A protein surface that mixes oily side chains with charged ones poses an awkward chemical problem. A binder has to shield the first kind from water while leaving the second with water or a polar partner. The site here, on a thioredoxin-like fold domain-containing protein from Chryseobacterium, is such a surface, with aromatic and aliphatic residues bordered by acidic ones. All structures and binding effects below are computed estimates, untested by experiment.

Target sequence: MGKKDARIRISVISNPYCGFCKDGHKLAESLLKKYPEDVSLQMRFNYTSERSNEKYDALISDLAYIYNNKPENEFLHAVEEWFETRDESKINMLSGGVPTSENLDSLNQMTVENSNAGLNFTPILVINGYQFPEKYDREDIVFFVDELIEDDEI

Starting minibinder, 69 residues: MTYKEALDLLEKFGEKSKNPRALRLGISFFIALIREGGNIFDDPDDYETDEELEKIIKDFQESFKELDQ

Computed backbone of the complex, before any changes:
């Protein structure tokens, strides 16, 4: 999402059943809106078999499908709708009700990649390949991005 | 030192991030790591910092110590 080849590349490691992920998505969206010419936003999902059930599998697959196949504004709307309503059927309607089984293989592969990088919790914000440090307030990421925007060498 | 060790050091600096000077130093240090390249999806345990980055790290460590004075 955002400008292709942006010099500030933000990744969000997320899971829809993670309570703090709403705030992570809001911060990432605000940075994309603040710097639309300099910021790109990538979504990465952590799908875990420990939480596997019919509703969870459908929900995360529907969100991933919207992310990969729908316009950016529809994905941002779907994320907002989910965290406001917690209603899996509304997200399924937004996705067009696509069968989920093929999406689960892709989600498992992405989850393995995240885990190999030590990204096995949520939410995680990553800037230009570096995890935003956990000991800082998550909202302070705005100051980090503000300074990165001013840096000519990145 | 490895990039993983440098990232762990940044985490420790964050413990003081309520101090505005400490926050600004942490921001500068993070940007210095980004300038050197690398990627969390690469294996940071396999990378060693070069001599220039080692000097930057030492300067940041000294600056953080001075905040307690």
């Amino acid at each position: 999402m955002g400008k292709k080849d942006a010099r500030i590349r933000i990744s969000v490691i997320s899971n829809p059943y993670c309570g703090f992920c709403k705030d992570g998505h809001k911060l990432a969206e605000s940075l994309l809106k603040k710097y639309p010419e300099d910021v790109s936003l990538q979504m990465r999902f952590n799908y875990t078999s420990e939480r596997s059930n019919e509703k969870y599998d459908a929900l995360i697959s529907d969100l991933a499908y919207i992310y990969n196949n729908k316009p950016e504004n529809e994905f941002l709307h779907a994320v907002e709708e989910w965290f406001e309503t917690r209603d899996e059927s509304k997200i399924n309607m937004l996705s067009g009700g696509v069968p989920t089984s093929e999406n689960l293989d892709s989600l498992n592969q992405m989850t393995v990649e995240n885990s190999n990088a030590g990204l096995n919790f949520t939410p995680i914000l990553v800037i230009n390949g570096y995890q935003f440090p956990e000991k800082y307030d998550r909202e302070d990421i705005v100051f980090f991005v503000d300074e990165l925007i001013e840096d000519d060498e990145i | 030192m490895t990039y993983k060790e440098a990232l762990d050091l940044l985490e420790k600096f964050g413990e003081k991030s309520k101090n505005p000077r400490a926050l600004r130093l942490g921001i500068s240090f993070f940007i210095a790591l980004i300038r050197e390249g690398g990627n969390i999806f690469d294996d940071p345990d396999d990378y060693e910092t070069d001599e220039e980055l080692e000097k930057i790290i030492k300067d940041f460590q000294e600056s953080f110590k001075e905040l307690d004075q």

Residues numbered above 100 belong to the target, and lower numbers belong to the binder unless stated otherwise. The binder's first helix runs along the target loop from Tyr130 to Tyr136. Its second lies against the target helix bearing Phe143, Phe144 and Leu148, and its third reaches Leu119 and Gly129. Each design mutates the working design, the best so far, which at first is the starting sequence.

## Design 1

Would one expect E11L+L23A to bind less well than the working design?

Prediction: Yes, weaker binding is expected, and the variant has no reliable modeled pose.

Glu11, in the first helix, hydrogen bonds to the backbone of Glu134 and Lys135, which a leucine side chain cannot do. Leu23, in the second, rests on Tyr136, Asp140 and Phe143, and alanine has far less reach. Either change could be responsible.

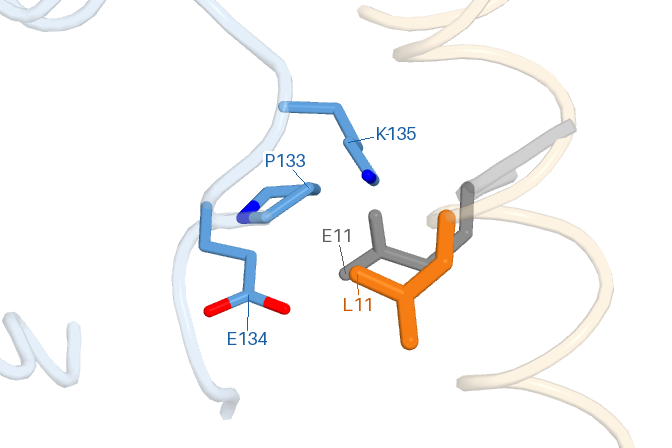
E11L near Pro133, Glu134 and Lys135, with the old side chain in gray, the new one in orange and target residues in blue. Throughout, dashed lines are the polar contacts of just the one model drawn; the discussion ignores those that don't recur across predictions.

## Design 2

Is L23F+I40V predicted to strengthen the binder's hold?

Prediction: Yes, it strengthens binding.

Phe23 keeps leucine's partners and adds Phe144, plausibly because a broad ring suits this aromatic patch. Val40, in the third helix, trades Gln131 for Ala117 and retains the backbone hydrogen bond with Gly129. Elsewhere, Tyr3 gains a hydrogen bond to the Gln131 backbone, while Lys18 loses its salt bridge with Asp137. The credit cannot be divided, and both mutations enter the working design.

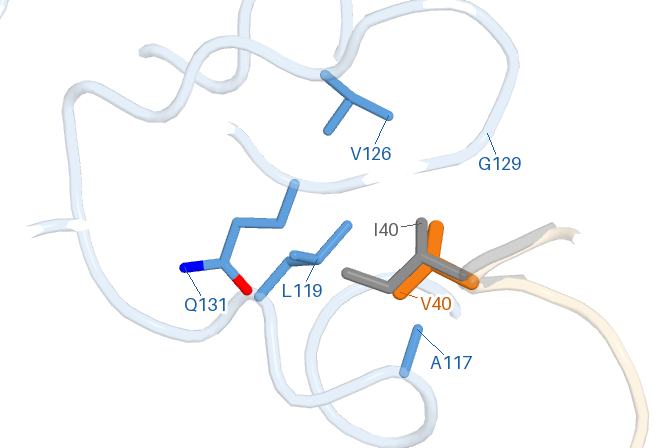
I40V beside Ala117, Leu119, Gly129 and Gln131.

## Design 3

Does L7Y+I27K+G38F+F41Q improve predicted binding?

Prediction: No, it makes binding worse.

Tyr7 adds a hydrogen bond to Gln131, and Lys27 forms a salt bridge with Glu147, although Arg24 loses its own. Replacing the loop residue Gly38 removes a backbone hydrogen bond to Tyr130. Gln41 gives up phenylalanine's contacts with the target's Arg44, Ala117 and Leu119. The new polar links apparently fail to cover these losses.

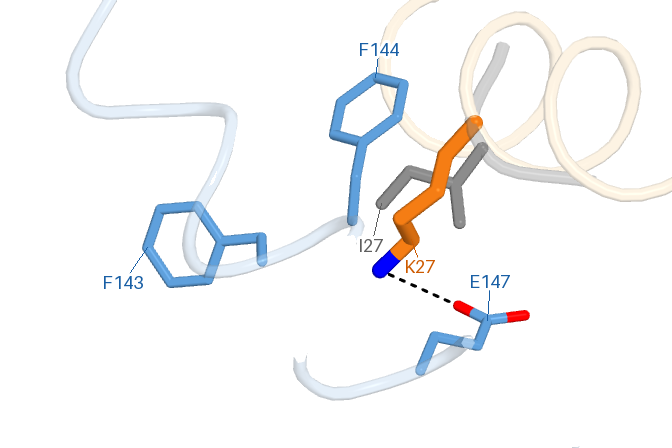
I27K next to Phe143, Phe144 and Glu147.

## Design 4

How should F23K+I34L+V40I+D42E bind compared with the working design?

Prediction: Much more weakly.

Lys23 pairs with Asp140 but abandons all three aromatic neighbors, probably a poor exchange. Leu34, late in the second helix, picks up Tyr130 and loses Ile154. Ile40 keeps only Gly129, and position 42 has no lasting target contact in either form.

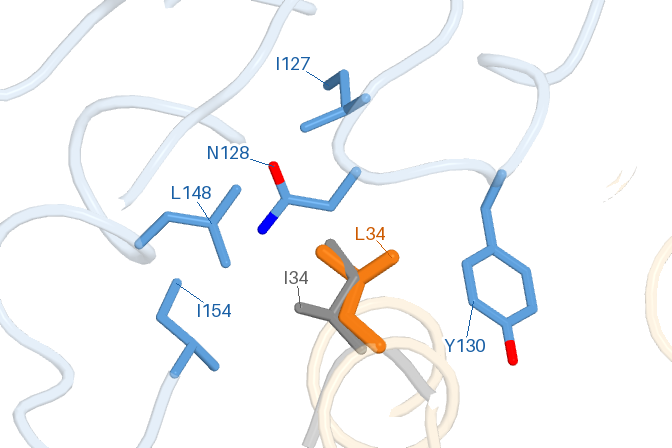
I34L among Asn128, Tyr130, Leu148 and Ile154.

## Design 5

Would one anticipate weaker binding from E11F+F30L+I34L+V40M?

Prediction: Yes, far weaker, with no dependable placement on the target.

Phe30, midway along the second helix, normally nestles against Ile127, Tyr130 and Phe144, and leucine may fill that space less well. Phe11 cannot make glutamate's side-chain hydrogen bonds, while positions 34 and 40 lose their compact, branched shapes. The individual effects are unresolved.

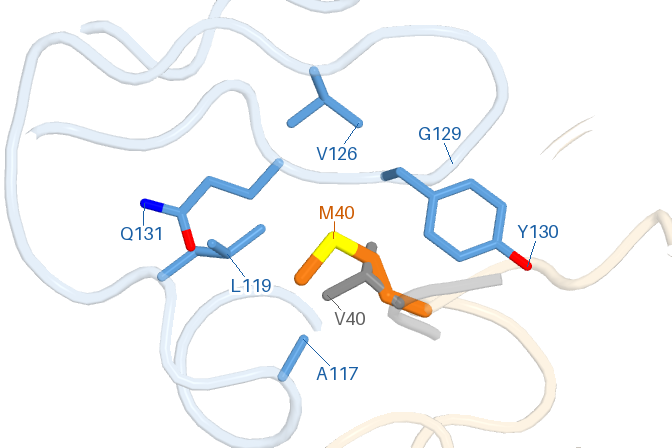
V40M near Ala117, Leu119, Val126 and Gly129.

## Design 6

Is L7N+L33M+R35Y+G38L expected to tighten the interaction?

Prediction: No, binding stays roughly where it was.

Met33 and Leu38 touch Tyr130 but lose the backbone hydrogen bonds their predecessors made to it. Asn7 leaves Gln131 and supplies a new one. Tyr35 lies against Glu153, giving up arginine's salt bridges with Asp151 and Glu153. Exposed salt bridges often contribute little, and added packing on Tyr130 may compensate. The working design is unchanged.

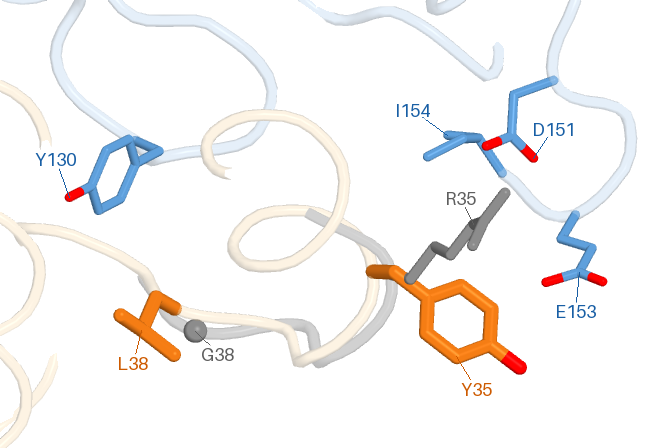
R35Y and G38L with Tyr130, Asp151 and Glu153.

## Design 7

Does L7M+D43N+P44A+F64L improve binding in the model?

Prediction: Yes.

Met7 contacts Gln131 just as leucine does, and the other three positions, in the third and fourth helices, have no persistent target contact. Ile27 gains Phe143, while Arg24 loses its salt bridge with Glu147. These small shifts do not clearly explain the result, which might arise within the binder's own fold. All four mutations are carried forward.

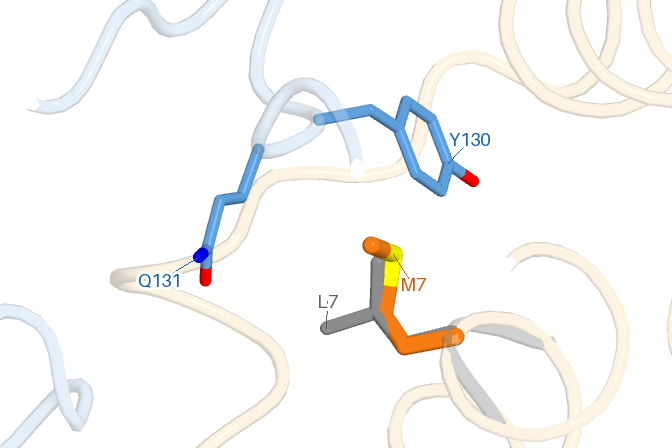
L7M alongside Tyr130 and Gln131.

## Design 8

How does the predicted binding of M7R+E15Y+F30A+I34D compare with the working design's?

Prediction: It is far weaker, and the pose is uncertain.

Ala30 removes the ring that meets Ile127, Tyr130 and Phe144. Asp34 puts a charge where isoleucine touches Leu148 and Ile154, and burying a carboxylate there is likely to be costly. The changes at 7 and 15, which face Gln131 and Lys135, may also contribute.

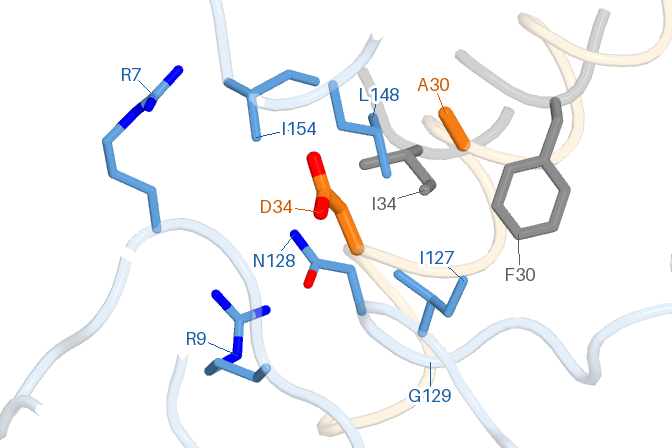
I34D and F30A laid onto the working design's pose, near Ile127, Asn128, Leu148 and Ile154.

## Design 9

Should F23V+L33I bind less well than the working design?

Prediction: Yes, much weaker binding is anticipated.

Val23 reaches only Tyr136, losing Asp140, Phe143 and Phe144. Ile33 still touches Tyr130 but lacks the backbone hydrogen bond. Design 6 tolerates losing that bond, albeit with a replacement elsewhere, so the smaller side chain at 23 is the likelier cause.

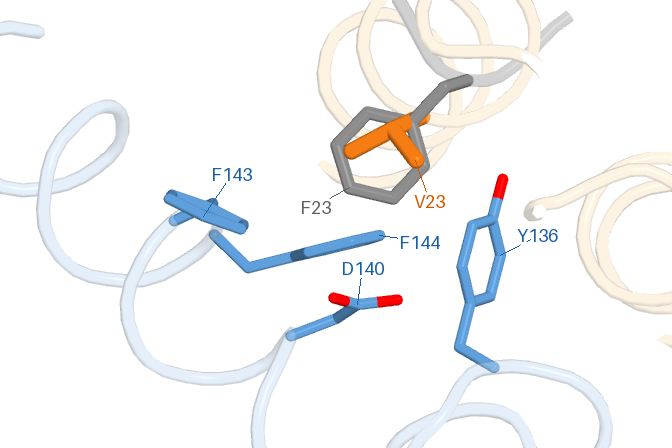
F23V facing Tyr136, Asp140, Phe143 and Phe144.

## Design 10

Does Y3V+I31M strengthen the modeled binding?

Prediction: No, binding gets much weaker.

Val3, at the start of the first helix, stays against Tyr130 but has no hydroxyl to offer the Gln131 backbone. Met31 keeps Glu147 and Leu148 and adds Asp151. Although Arg24 regains its salt bridge, Met7, Ile27 and Val40 each lose a contact, suggesting a looser fit across the site.

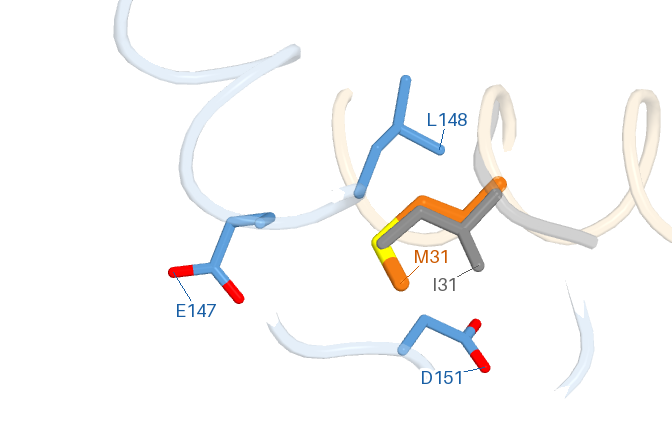
I31M by Glu147, Leu148 and Asp151.

## Design 11

Is E11I+P20K+I34L+V40I predicted to improve binding?

Prediction: No, it makes binding far worse.

Ile11 retains only a contact with Lys135, losing the hydrogen bonds to the loop backbone. Leu34 gains Ile127 but again lets go of Ile154. Ile40 adds Ala117, and position 20 stays off the interface. The losses at 11 and 34 are the most evident suspects.

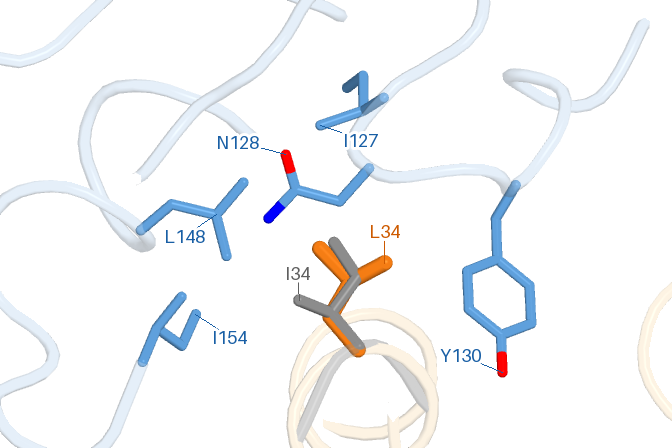
I34L surrounded by Ile127, Tyr130, Leu148 and Ile154.

## Design 12

How is G14A+F23V expected to bind relative to the working design?

Prediction: Considerably more weakly.

Ala14 presses on Lys135 and Tyr136, which glycine only grazes. Nearby Glu11 loses its hydrogen bond to Lys135, perhaps because the added methyl group crowds the loop. Val23 scarcely reaches even Tyr136, again leaving the aromatic patch uncovered.

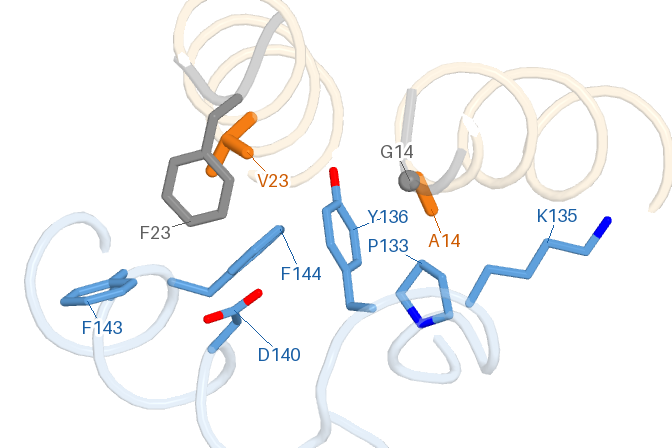
F23V and G14A near Lys135, Tyr136, Phe143 and Phe144.

## Design 13

Would one anticipate a weaker hold from I31F+I34F?

Prediction: Yes, a much weaker one.

Both rings keep the isoleucines' partners, and Phe34 adds Ile127. New hydrogen bonds link the Phe23 backbone to Tyr136 and Tyr47 to Tyr130, though Phe23 loses Phe144. The contacts alone do not account for so large a drop. Two bulky rings may unseat the second helix.

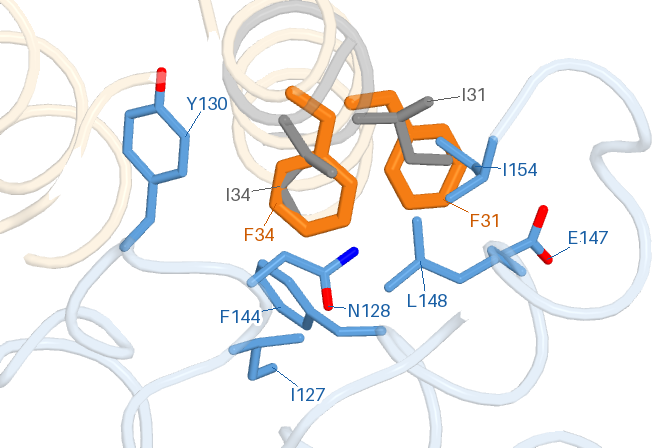
I34F and I31F against Ile127, Tyr130, Glu147, Leu148 and Ile154.

## Design 14

Is E11D+R35Y expected to strengthen binding?

Prediction: No, binding weakens sharply.

Asp11 keeps the charge but is one carbon shorter, and it loses the hydrogen bonds to the Glu134 and Lys135 backbone. Tyr35 forfeits both salt bridges and just brushes Glu153, while Phe23 slips off Phe144. R35Y is tolerated amid other changes in design 6, which points tentatively to Asp11.

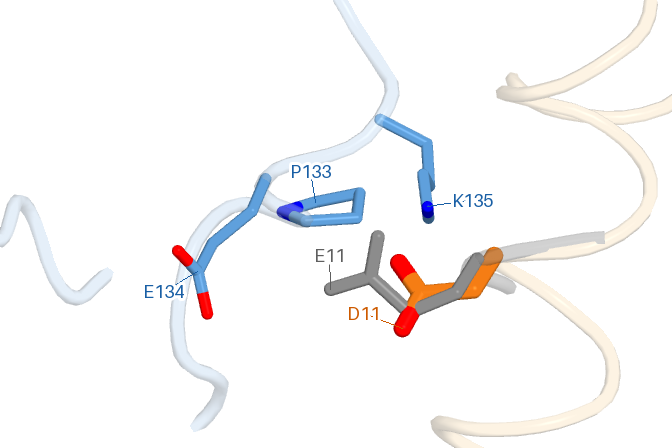
E11D beside Pro133, Glu134 and Lys135.

## Design 15

Does F30E+I34L+R35Y+V40M improve the computed binding?

Prediction: No, it is far worse, and no trustworthy pose emerges.

Glu30 brings a charge to the hydrophobic spot between Ile127, Tyr130 and Phe144, where shedding its water should be expensive. Tyr35 also removes a positive charge facing Asp151 and Glu153. With positions 34 and 40 changing too, no single cause is established.

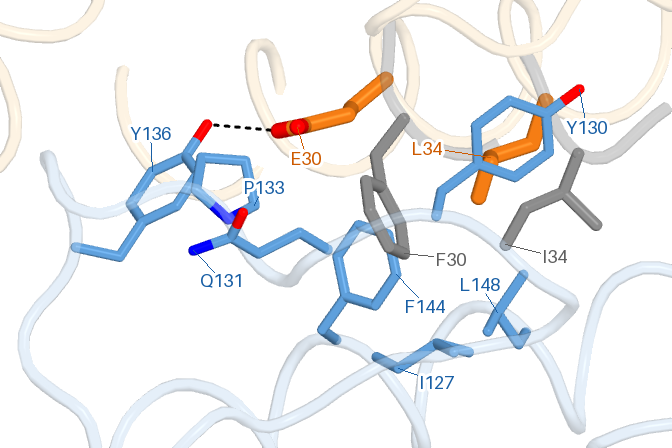
F30E and I34L near Ile127, Tyr130, Phe144 and Leu148.

## Design 16

How should F30A+F41Y compare with the working design?

Prediction: It binds much more weakly, and its position on the target is in doubt.

Tyr41 adds just a hydroxyl to the ring lying on Ala117 and Leu119, whereas Ala30 deletes an entire ring from the middle of the interface. Every design that replaces Phe30 lacks a reliable pose, making it the stronger suspect, though the hydroxyl could also fit badly.

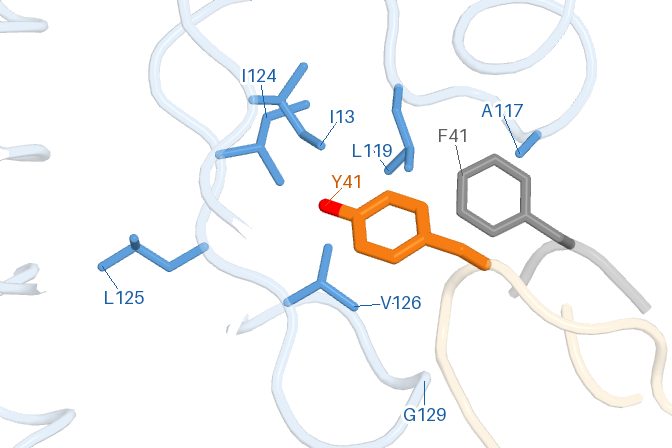
F41Y laid onto the working design's pose, near Ala117, Leu119 and Val126.

## Design 17

Would one expect Y3E+E11D+I34L+V40Q to bind less well?

Prediction: Yes, far less well.

Glu3 leaves the target, and Asp11 again falls short of the loop backbone. Leu34 loses Ile154, while the polar Gln40 loses both Leu119 and the backbone hydrogen bond with Gly129. Several attachment points thus give way together, which probably explains the large drop.

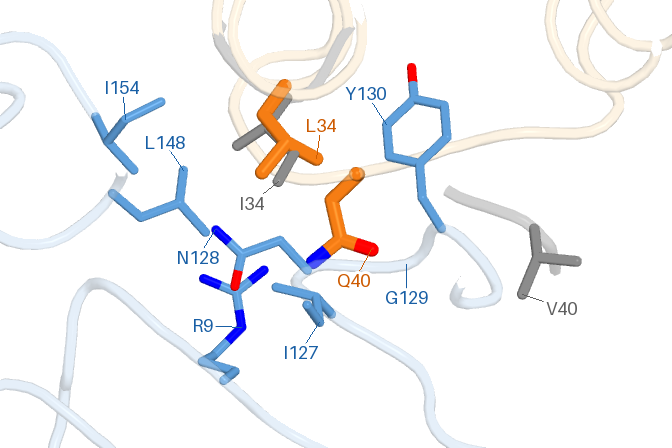
I34L and V40Q near Asn128, Gly129, Tyr130, Leu148 and Ile154.

## What the target wants

The best overall is design 7, which carries L7M+L23F+I40V+D43N+P44A+F64L. It has a confidently modeled interface and is predicted to bind far better than the start.

Final sequence: MTYKEAMDLLEKFGEKSKNPRAFRLGISFFIALIREGGNVFDNADDYETDEELEKIIKDFQESLKELDQ

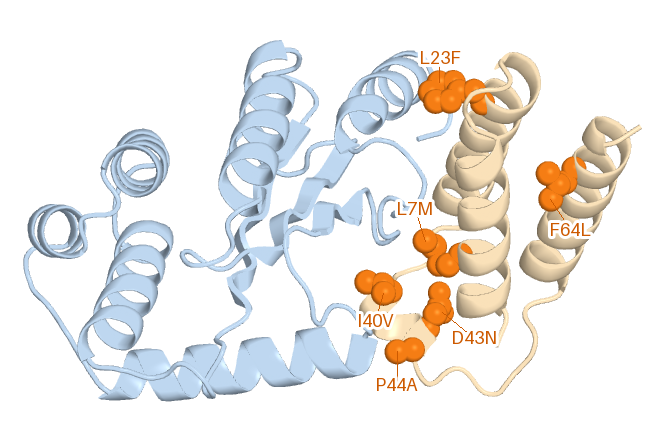
The final complex, with the target in pale blue, the binder in pale orange and side chains that differ from the start as orange spheres.

Because mutations always come in groups, the preferences for single positions are inferences. The predictions favor a hydrophobic face on the second helix, with Phe23 covering Tyr136, Phe143 and Phe144, and Phe30 meeting Ile127, Tyr130 and Phe144. Isoleucines at 27, 31 and 34 complete that face, with Ile34 reaching Leu148 and Ile154. In the third helix, they favor a compact Val40, bonded through its backbone to Gly129, and Phe41 against Ala117 and Leu119.

Along the target loop, the predictions favor polar groups with enough reach to find the backbone: Tyr3 for Gln131, and Glu11 for Glu134 and Lys135, despite the like charge on Glu134. Positions 7, 33, 35 and 38 appear more adaptable. The changes to avoid are small or charged side chains at 23 and 30, leucine or aspartate at 34, paired rings at 31 and 34, and a shorter or nonpolar residue at 11.